User: My target is the methicillin resistance regulatory protein MecI from Planctomycetia, possibly one domain of it: MSRPDDLPALSEAQWEIMNLVWDRGECSVADVWKVLQERRGVARNTVQTLMIRLKEKGWLSAREVDGAFLFTPTVSRDCSQQSTVQRLIETVFNGSAEGLVLSLLHGGALSTGEVERLRRLIASSRKKES

The starting design is a 63-residue minibinder: SSPREMGVALLELMLDAIRGKPPSEAERERVEELKREIEDIEDEKKREALSELANATLRAMNS

Structure prediction before any mutation:
Amino acid sequence: MSRPDDLPALSEAQWEIMNLVWDRGECSVADVWKVLQERRGVARNTVQTLMIRLKEKGWLSAREVDGAFLFTPTVSRDCSQQSTVQRLIETVFNGSAEGLVLSLLHGGALSTGEVERLRRLIASSRKKES
Amino acid sequence: SSPREMGVALLELMLDAIRGKPPSEAERERVEELKREIEDIEDEKKREALSELANATLRAMNS
């Protein structure tokens, strides 16, 4: 599975398509076009071009079934979100994942159980490095 | 708000969305307000990371 850090940036239209494919797991051009035609009046050929470009950019893979292409994501939605969080850690938190976690704890976003589970995972990861 | 405070606020909203909480109009407006504040950040890498996070948060809220 491709890593999101290696993938080029997407336009808003391309993100909309990615969300549709993630929601369904697998989509033909027709599947995506039915939704985008209703929302925006987009021509089927335009949707096809956008999906082929997503495949060329490495965000989708395609297989042919009964004369039509079925597209699947190369990265999960969760992995895409993880890449965004990793970049935040690197820039805003100066590479300190601990700093991010401590800030989330301070803000109350994590339950007591989630906090304890996270602390154990972090401690386990650090021991493997030494 | 500092870049760290902005990042935490956005992550909290994203976590709520991932957990299935329906977003309120006030929460959507908060993200849009944060996007405006992010544009004033001088550090390009911090600005880009927070802008990406804000857009991802909105996408999660709109799913």

How does it sit on the target?

Expert: It uses its first and third helices. Binder P3, R4, V8 and L11 in helix 1, with K46, L50 and L53 in helix 3, cover a largely hydrophobic surface that includes target L88, V92, F93 and L100. Binder R19 forms a salt bridge with target E114, binder E52 forms another with target R87, and binder R59 rests against target W15. Every structure here, and every gain, loss or neutral result, is computed rather than measured.

User: What does the mutation I18E do?

Expert: The mutant ranks higher than the start and becomes the template, the design on which further mutations are made. In helix 1, isoleucine only grazes target Q81, whereas glutamate hydrogen-bonds to it. A carboxylate probably suits that polar amide better than a hydrocarbon does.

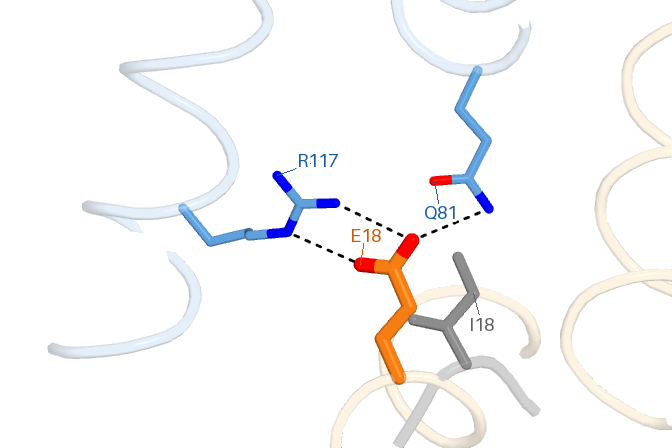
I18E beside target Q81 and R117, with the old side chain gray, the new one orange and target residues blue. Only one of the repeated predictions is pictured each time, with dashes for its possible hydrogen bonds; a bond that most other predictions lack is treated as absent in the text.

User: And N55H, in helix 3?

Expert: Predicted affinity is about the same, so the template keeps N55. Asparagine just brushes target E12, while histidine lies against target E12 and W15, but the added contact brings no evident benefit.

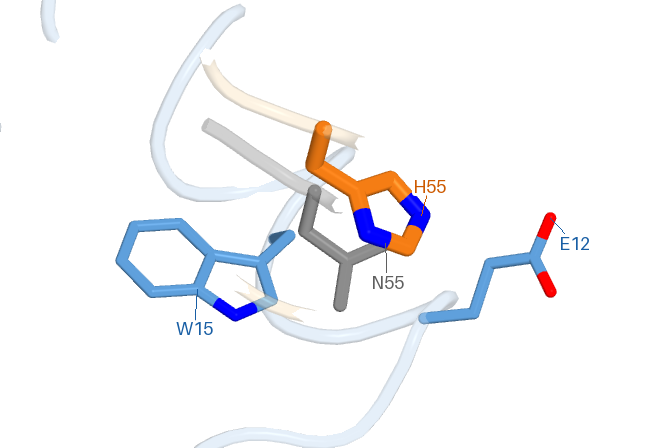
N55H with target E12 and W15.

User: What about R59H, a turn further along?

Expert: The modelled interface improves, and H59 is carried forward. Arginine leans on target W15; histidine instead meets target N19 and hydrogen-bonds to target D23 and R77. Its compact ring can both donate and accept hydrogen bonds, which plausibly suits this mixed polar patch. Elsewhere, binder E52 picks up target W15, and binder L53 leaves target T84.

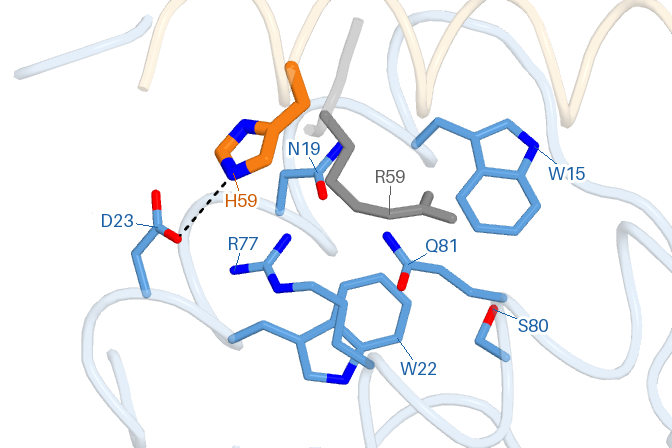
R59H among target residues including W15, N19, D23 and R77.

User: How does a different ring fare, with H59F?

Expert: It ranks lower, and histidine stays. Phenylalanine touches target E16 and N19 but cannot make the hydrogen bonds to target D23 and R77. Their loss probably outweighs the packing that binder E52 and L53 gain against target T84.

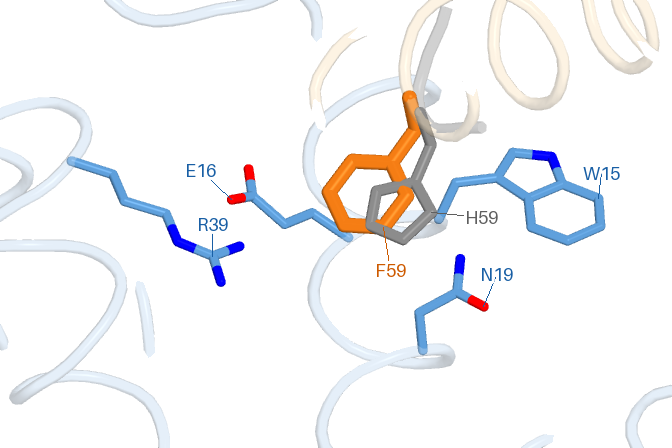
H59F, with the old binder laid onto the new pose, near target W15, E16, N19 and R39.

User: What happens with A56F?

Expert: Predicted affinity rises sharply, and F56 joins the template. Alanine at this helix 3 position has no lasting contact, while phenylalanine reaches target W15, W22, R77, S80, Q81 and T84. The ring appears to fill a tryptophan-lined pocket that a methyl group leaves empty.

Other contacts shift too. Binder E12 gains target L104 and binder L15 gains target R117, while binder D16 comes near the like charge of target E114. Binder L11 and L53 lose target L88, and binder R19 loses its hydrogen bond to the backbone of target A109.

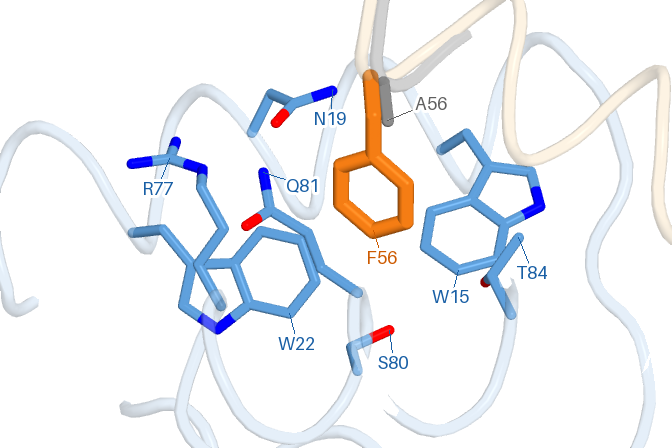
A56F amid target residues including W15, W22, R77, S80, Q81 and T84.

User: Does E12M in the binder's first helix change anything?

Expert: The ranking holds steady, and so does the template. Methionine keeps glutamate's contact with target L104 and adds target L110, while binder V8 loses target F93. These small changes may offset one another.

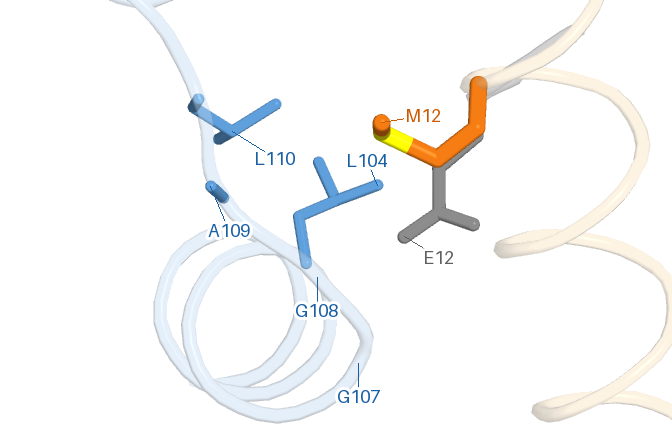
Binder E12M near target L104 and G107 to L110.

User: What about M14A?

Expert: The modelled interface deteriorates badly, so M14 is retained. Direct contacts do not explain this: the helix 1 methionine only skims target Q81, and alanine makes no stable contact. Among the shifts elsewhere, binder L15 loses target E114 and R117, while binder R19 and L53 regain target A109 and L88, respectively. Methionine may support the binder's own helix packing and thereby its pose, though that is an inference.

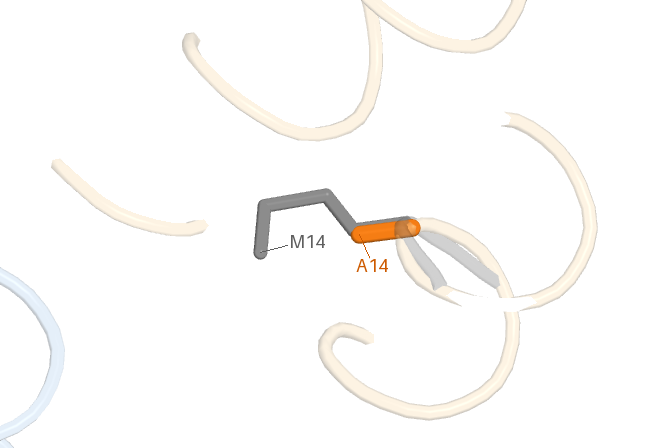
M14A, with the old binder laid onto the new pose and no target residue close enough to draw.

User: How does N55E compare with the template?

Expert: It ranks about level and is not adopted. Both side chains lie against target W15. Glutamate also brings a negative charge near target E12, while binder E48 gains contact with target A9. With histidine also neutral, position 55 seems tolerant.

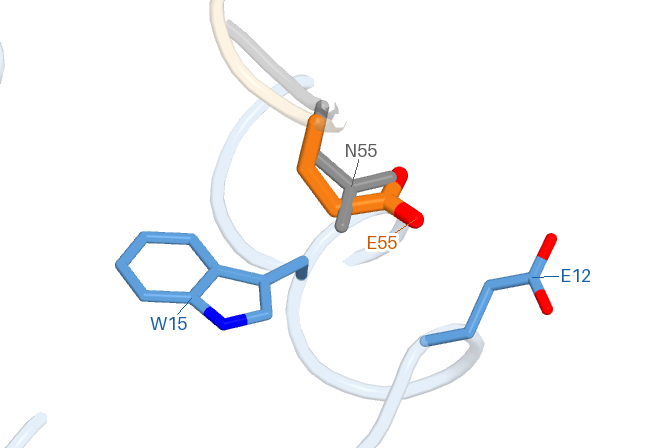
N55E beside target E12 and W15.

User: And R4L+E12V together?

Expert: Predicted affinity falls, and neither helix 1 mutation is kept. Binder R4 contacts target V92 and F93 and hydrogen-bonds to the V92 backbone; leucine retains only the F93 contact. Valine at binder position 12 touches target A109 in place of L104. Binder L15 also loses target E114 and R117, although binder L11 and R19 recover earlier contacts. Helix 1 may be settling differently, but the cost cannot be assigned to either mutation alone.

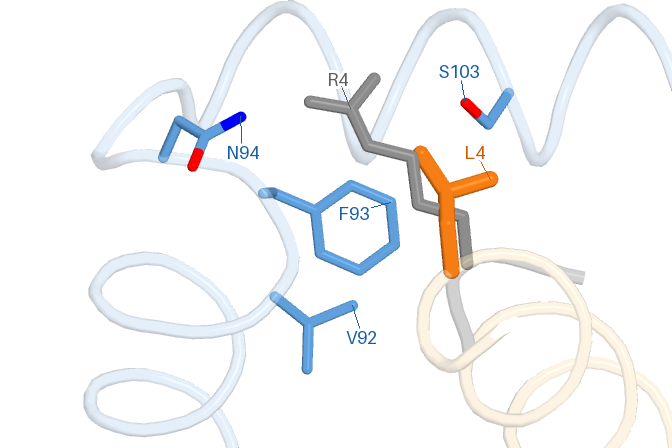
R4L, from the double mutant, with target V92, F93, N94 and S103.

User: What comes of D16A+E52D?

Expert: This pair ranks higher, and both enter the template. In helix 1, alanine removes a negative charge near target E114, and its backbone hydrogen-bonds to that residue. In helix 3, aspartate keeps the salt bridge to target R87 and the packing against target W15 and T84, but not the T84 hydrogen bond. Binder H59 gains packing against target R77 and loses its bond to target D23. Relief of charge repulsion is a plausible reason for the gain, though neither mutation is tested alone.

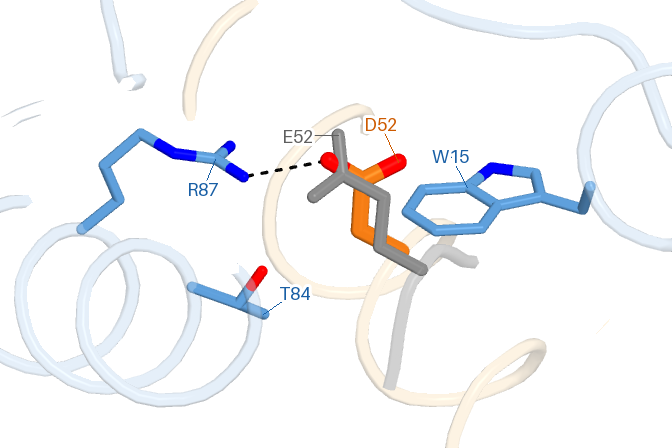
E52D, from the double mutant, with target W15, T84 and R87.

User: What does H59Y do?

Expert: The modelled interface is about as good as before, and H59 remains. Tyrosine still contacts target N19 and R77, and trades the hydrogen bond to R77 for one to target D23; binder V8 loses target F93. Since phenylalanine ranks lower on an earlier template, the hydroxyl may be what makes this ring acceptable.

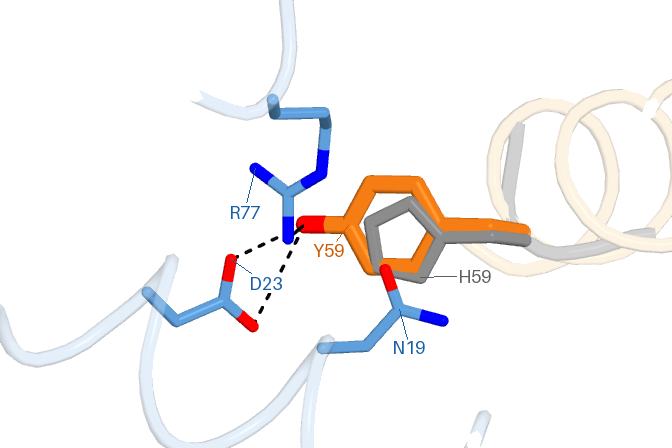
H59Y with target N19, D23 and R77.

User: How about V8T?

Expert: Predicted affinity hardly moves, leaving the template as it is. Threonine, similar in shape to valine but more polar, keeps the helix 1 contacts with target S103 and L104 and loses target F93. Binder H59 also stops packing against target R77. Neither lost contact seems essential.

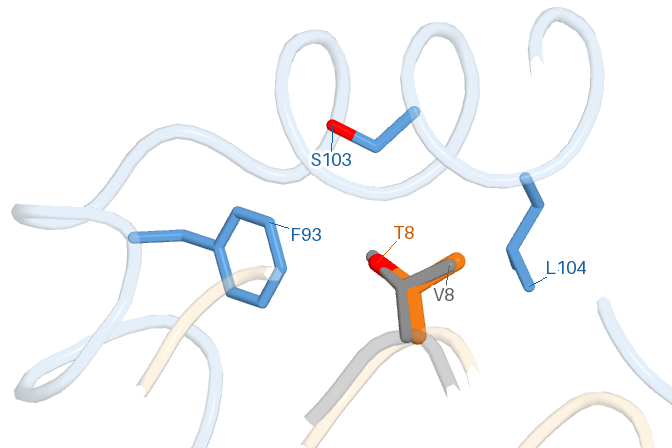
V8T beside target F93, S103 and L104.

User: And E29A, in helix 2?

Expert: It makes no appreciable difference to the ranking and is not kept. Neither side chain has a persistent contact with the target, which fits the neutral result, although binder V8 again slips off target F93.

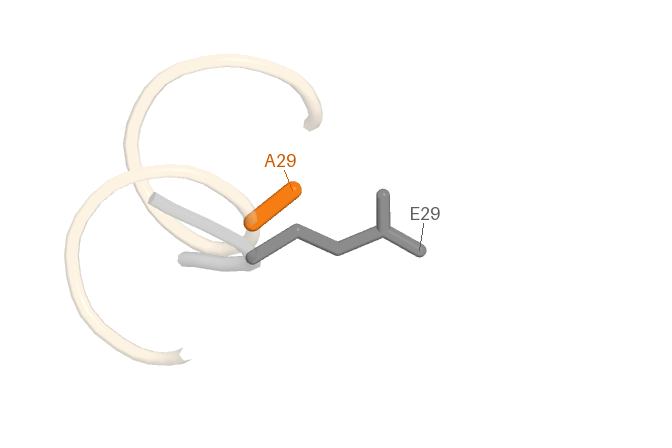
E29A, with no target residue near enough to be drawn.

User: What about E12M+H59N?

Expert: The mutant ranks alongside the template, which stays unchanged. Binder M12 adds target G108 and L110 to the L104 contact, and binder V8 loses target F93. Binder N59 gives up target R77 but hydrogen-bonds to target N19. This fits the idea that position 59 benefits from a hydrogen bond to any of several partners, though the two mutations could mask each other.

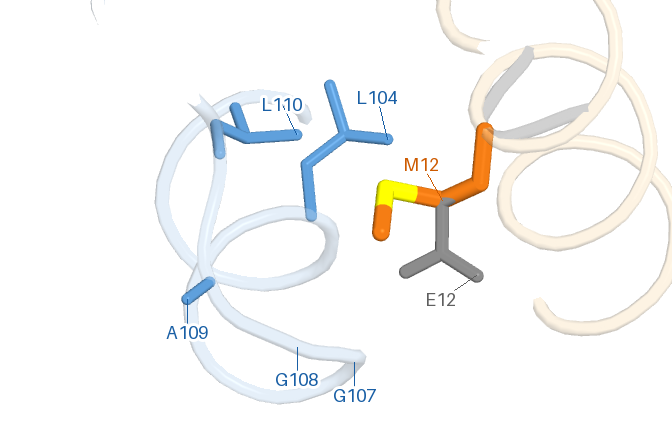
Binder E12M, from the double mutant, near target L104 and G107 to L110.

User: What if E18I restores the original isoleucine?

Expert: Predicted affinity falls steeply, so E18 stays. In this template the glutamate both hydrogen-bonds to target Q81 and forms a salt bridge with target R117; isoleucine holds neither. Binder V8 loses target S103 and L104, and binder E12 also loses L104, while binder R19 regains its bonds to target A109 and E114. Glutamate probably anchors helix 1 by linking two separate parts of the target.

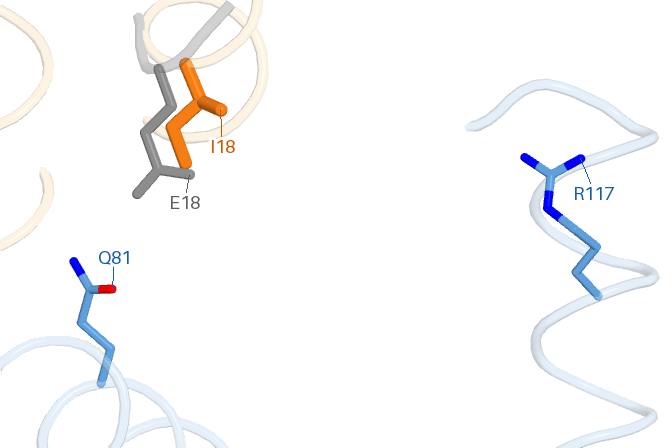
E18I with target Q81 and R117.

User: And R4E+E18I?

Expert: It ranks far lower than the template and is set aside. Binder E4 still lies against target V92 and F93 but lacks the backbone hydrogen bond, and binder I18 again loses target Q81 and R117. Binder E12 and L15 lose their packing as well. E18I alone produces a large drop, so this says little about R4E.

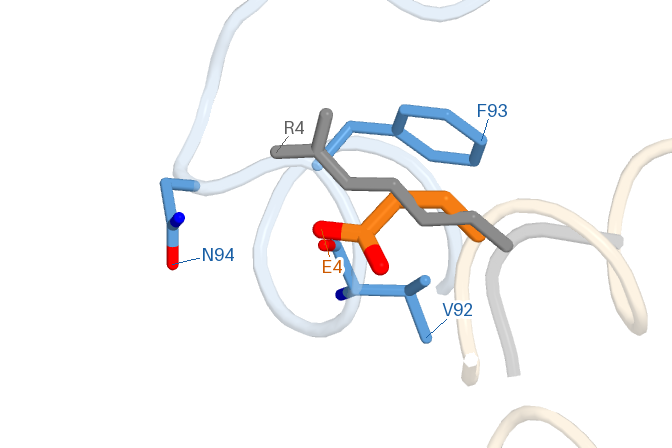
R4E, from the double mutant, with target V92, F93 and N94.

User: What does R4K do by itself?

Expert: Predicted affinity is essentially unchanged, and R4 stays. Lysine preserves the positive charge and the contacts with target V92 and F93. The hydrogen bond to the V92 backbone disappears, as does binder V8's contact with F93, suggesting that both are dispensable.

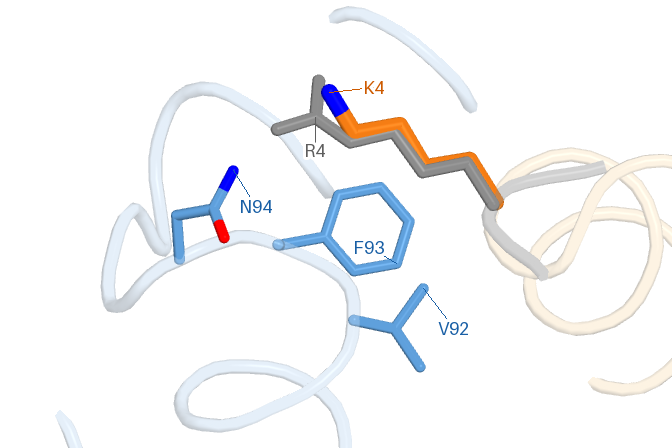
R4K beside target V92, F93 and N94.

User: Which design is best overall?

Expert: The one carrying D16A+E52D on top of I18E+R59H+A56F. It ranks far higher than the start, and its interface is predicted with confidence.

Its sequence is: SSPREMGVALLELMLAAERGKPPSEAERERVEELKREIEDIEDEKKREALSDLANFTLHAMNS

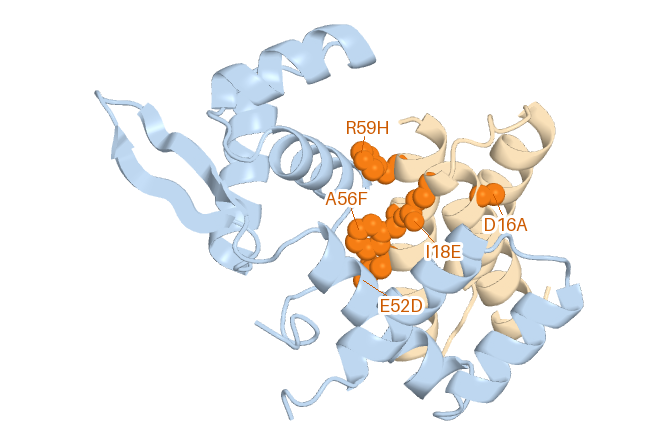
The whole final complex, with the target pale blue, the binder pale orange and side chains that differ from the start as orange spheres.

User: So what does this target want from a binder?

Expert: The predictions most strongly favor an aromatic ring at binder position 56, in the pocket by target W15 and W22, and glutamate at 18, bridging target Q81 and R117. They also favor keeping binder M14 despite its scant direct contact. At binder position 59 they prefer a side chain that hydrogen-bonds to target N19, D23 or R77, with histidine and tyrosine ranking alike. Binder A16 and D52 are favored as a pair, placing a neutral residue by target E114 and an acid by target R87.

Binder P3, R4, V8, L11 and L50 cover the hydrophobic surface around target V92, F93 and L100. Binder positions 4, 8, 12, 29 and 55 tolerate the single substitutions tried, without gain. The predictions argue against alanine at binder 14 or 56, isoleucine at 18, phenylalanine or arginine at 59, and the combination R4L+E12V.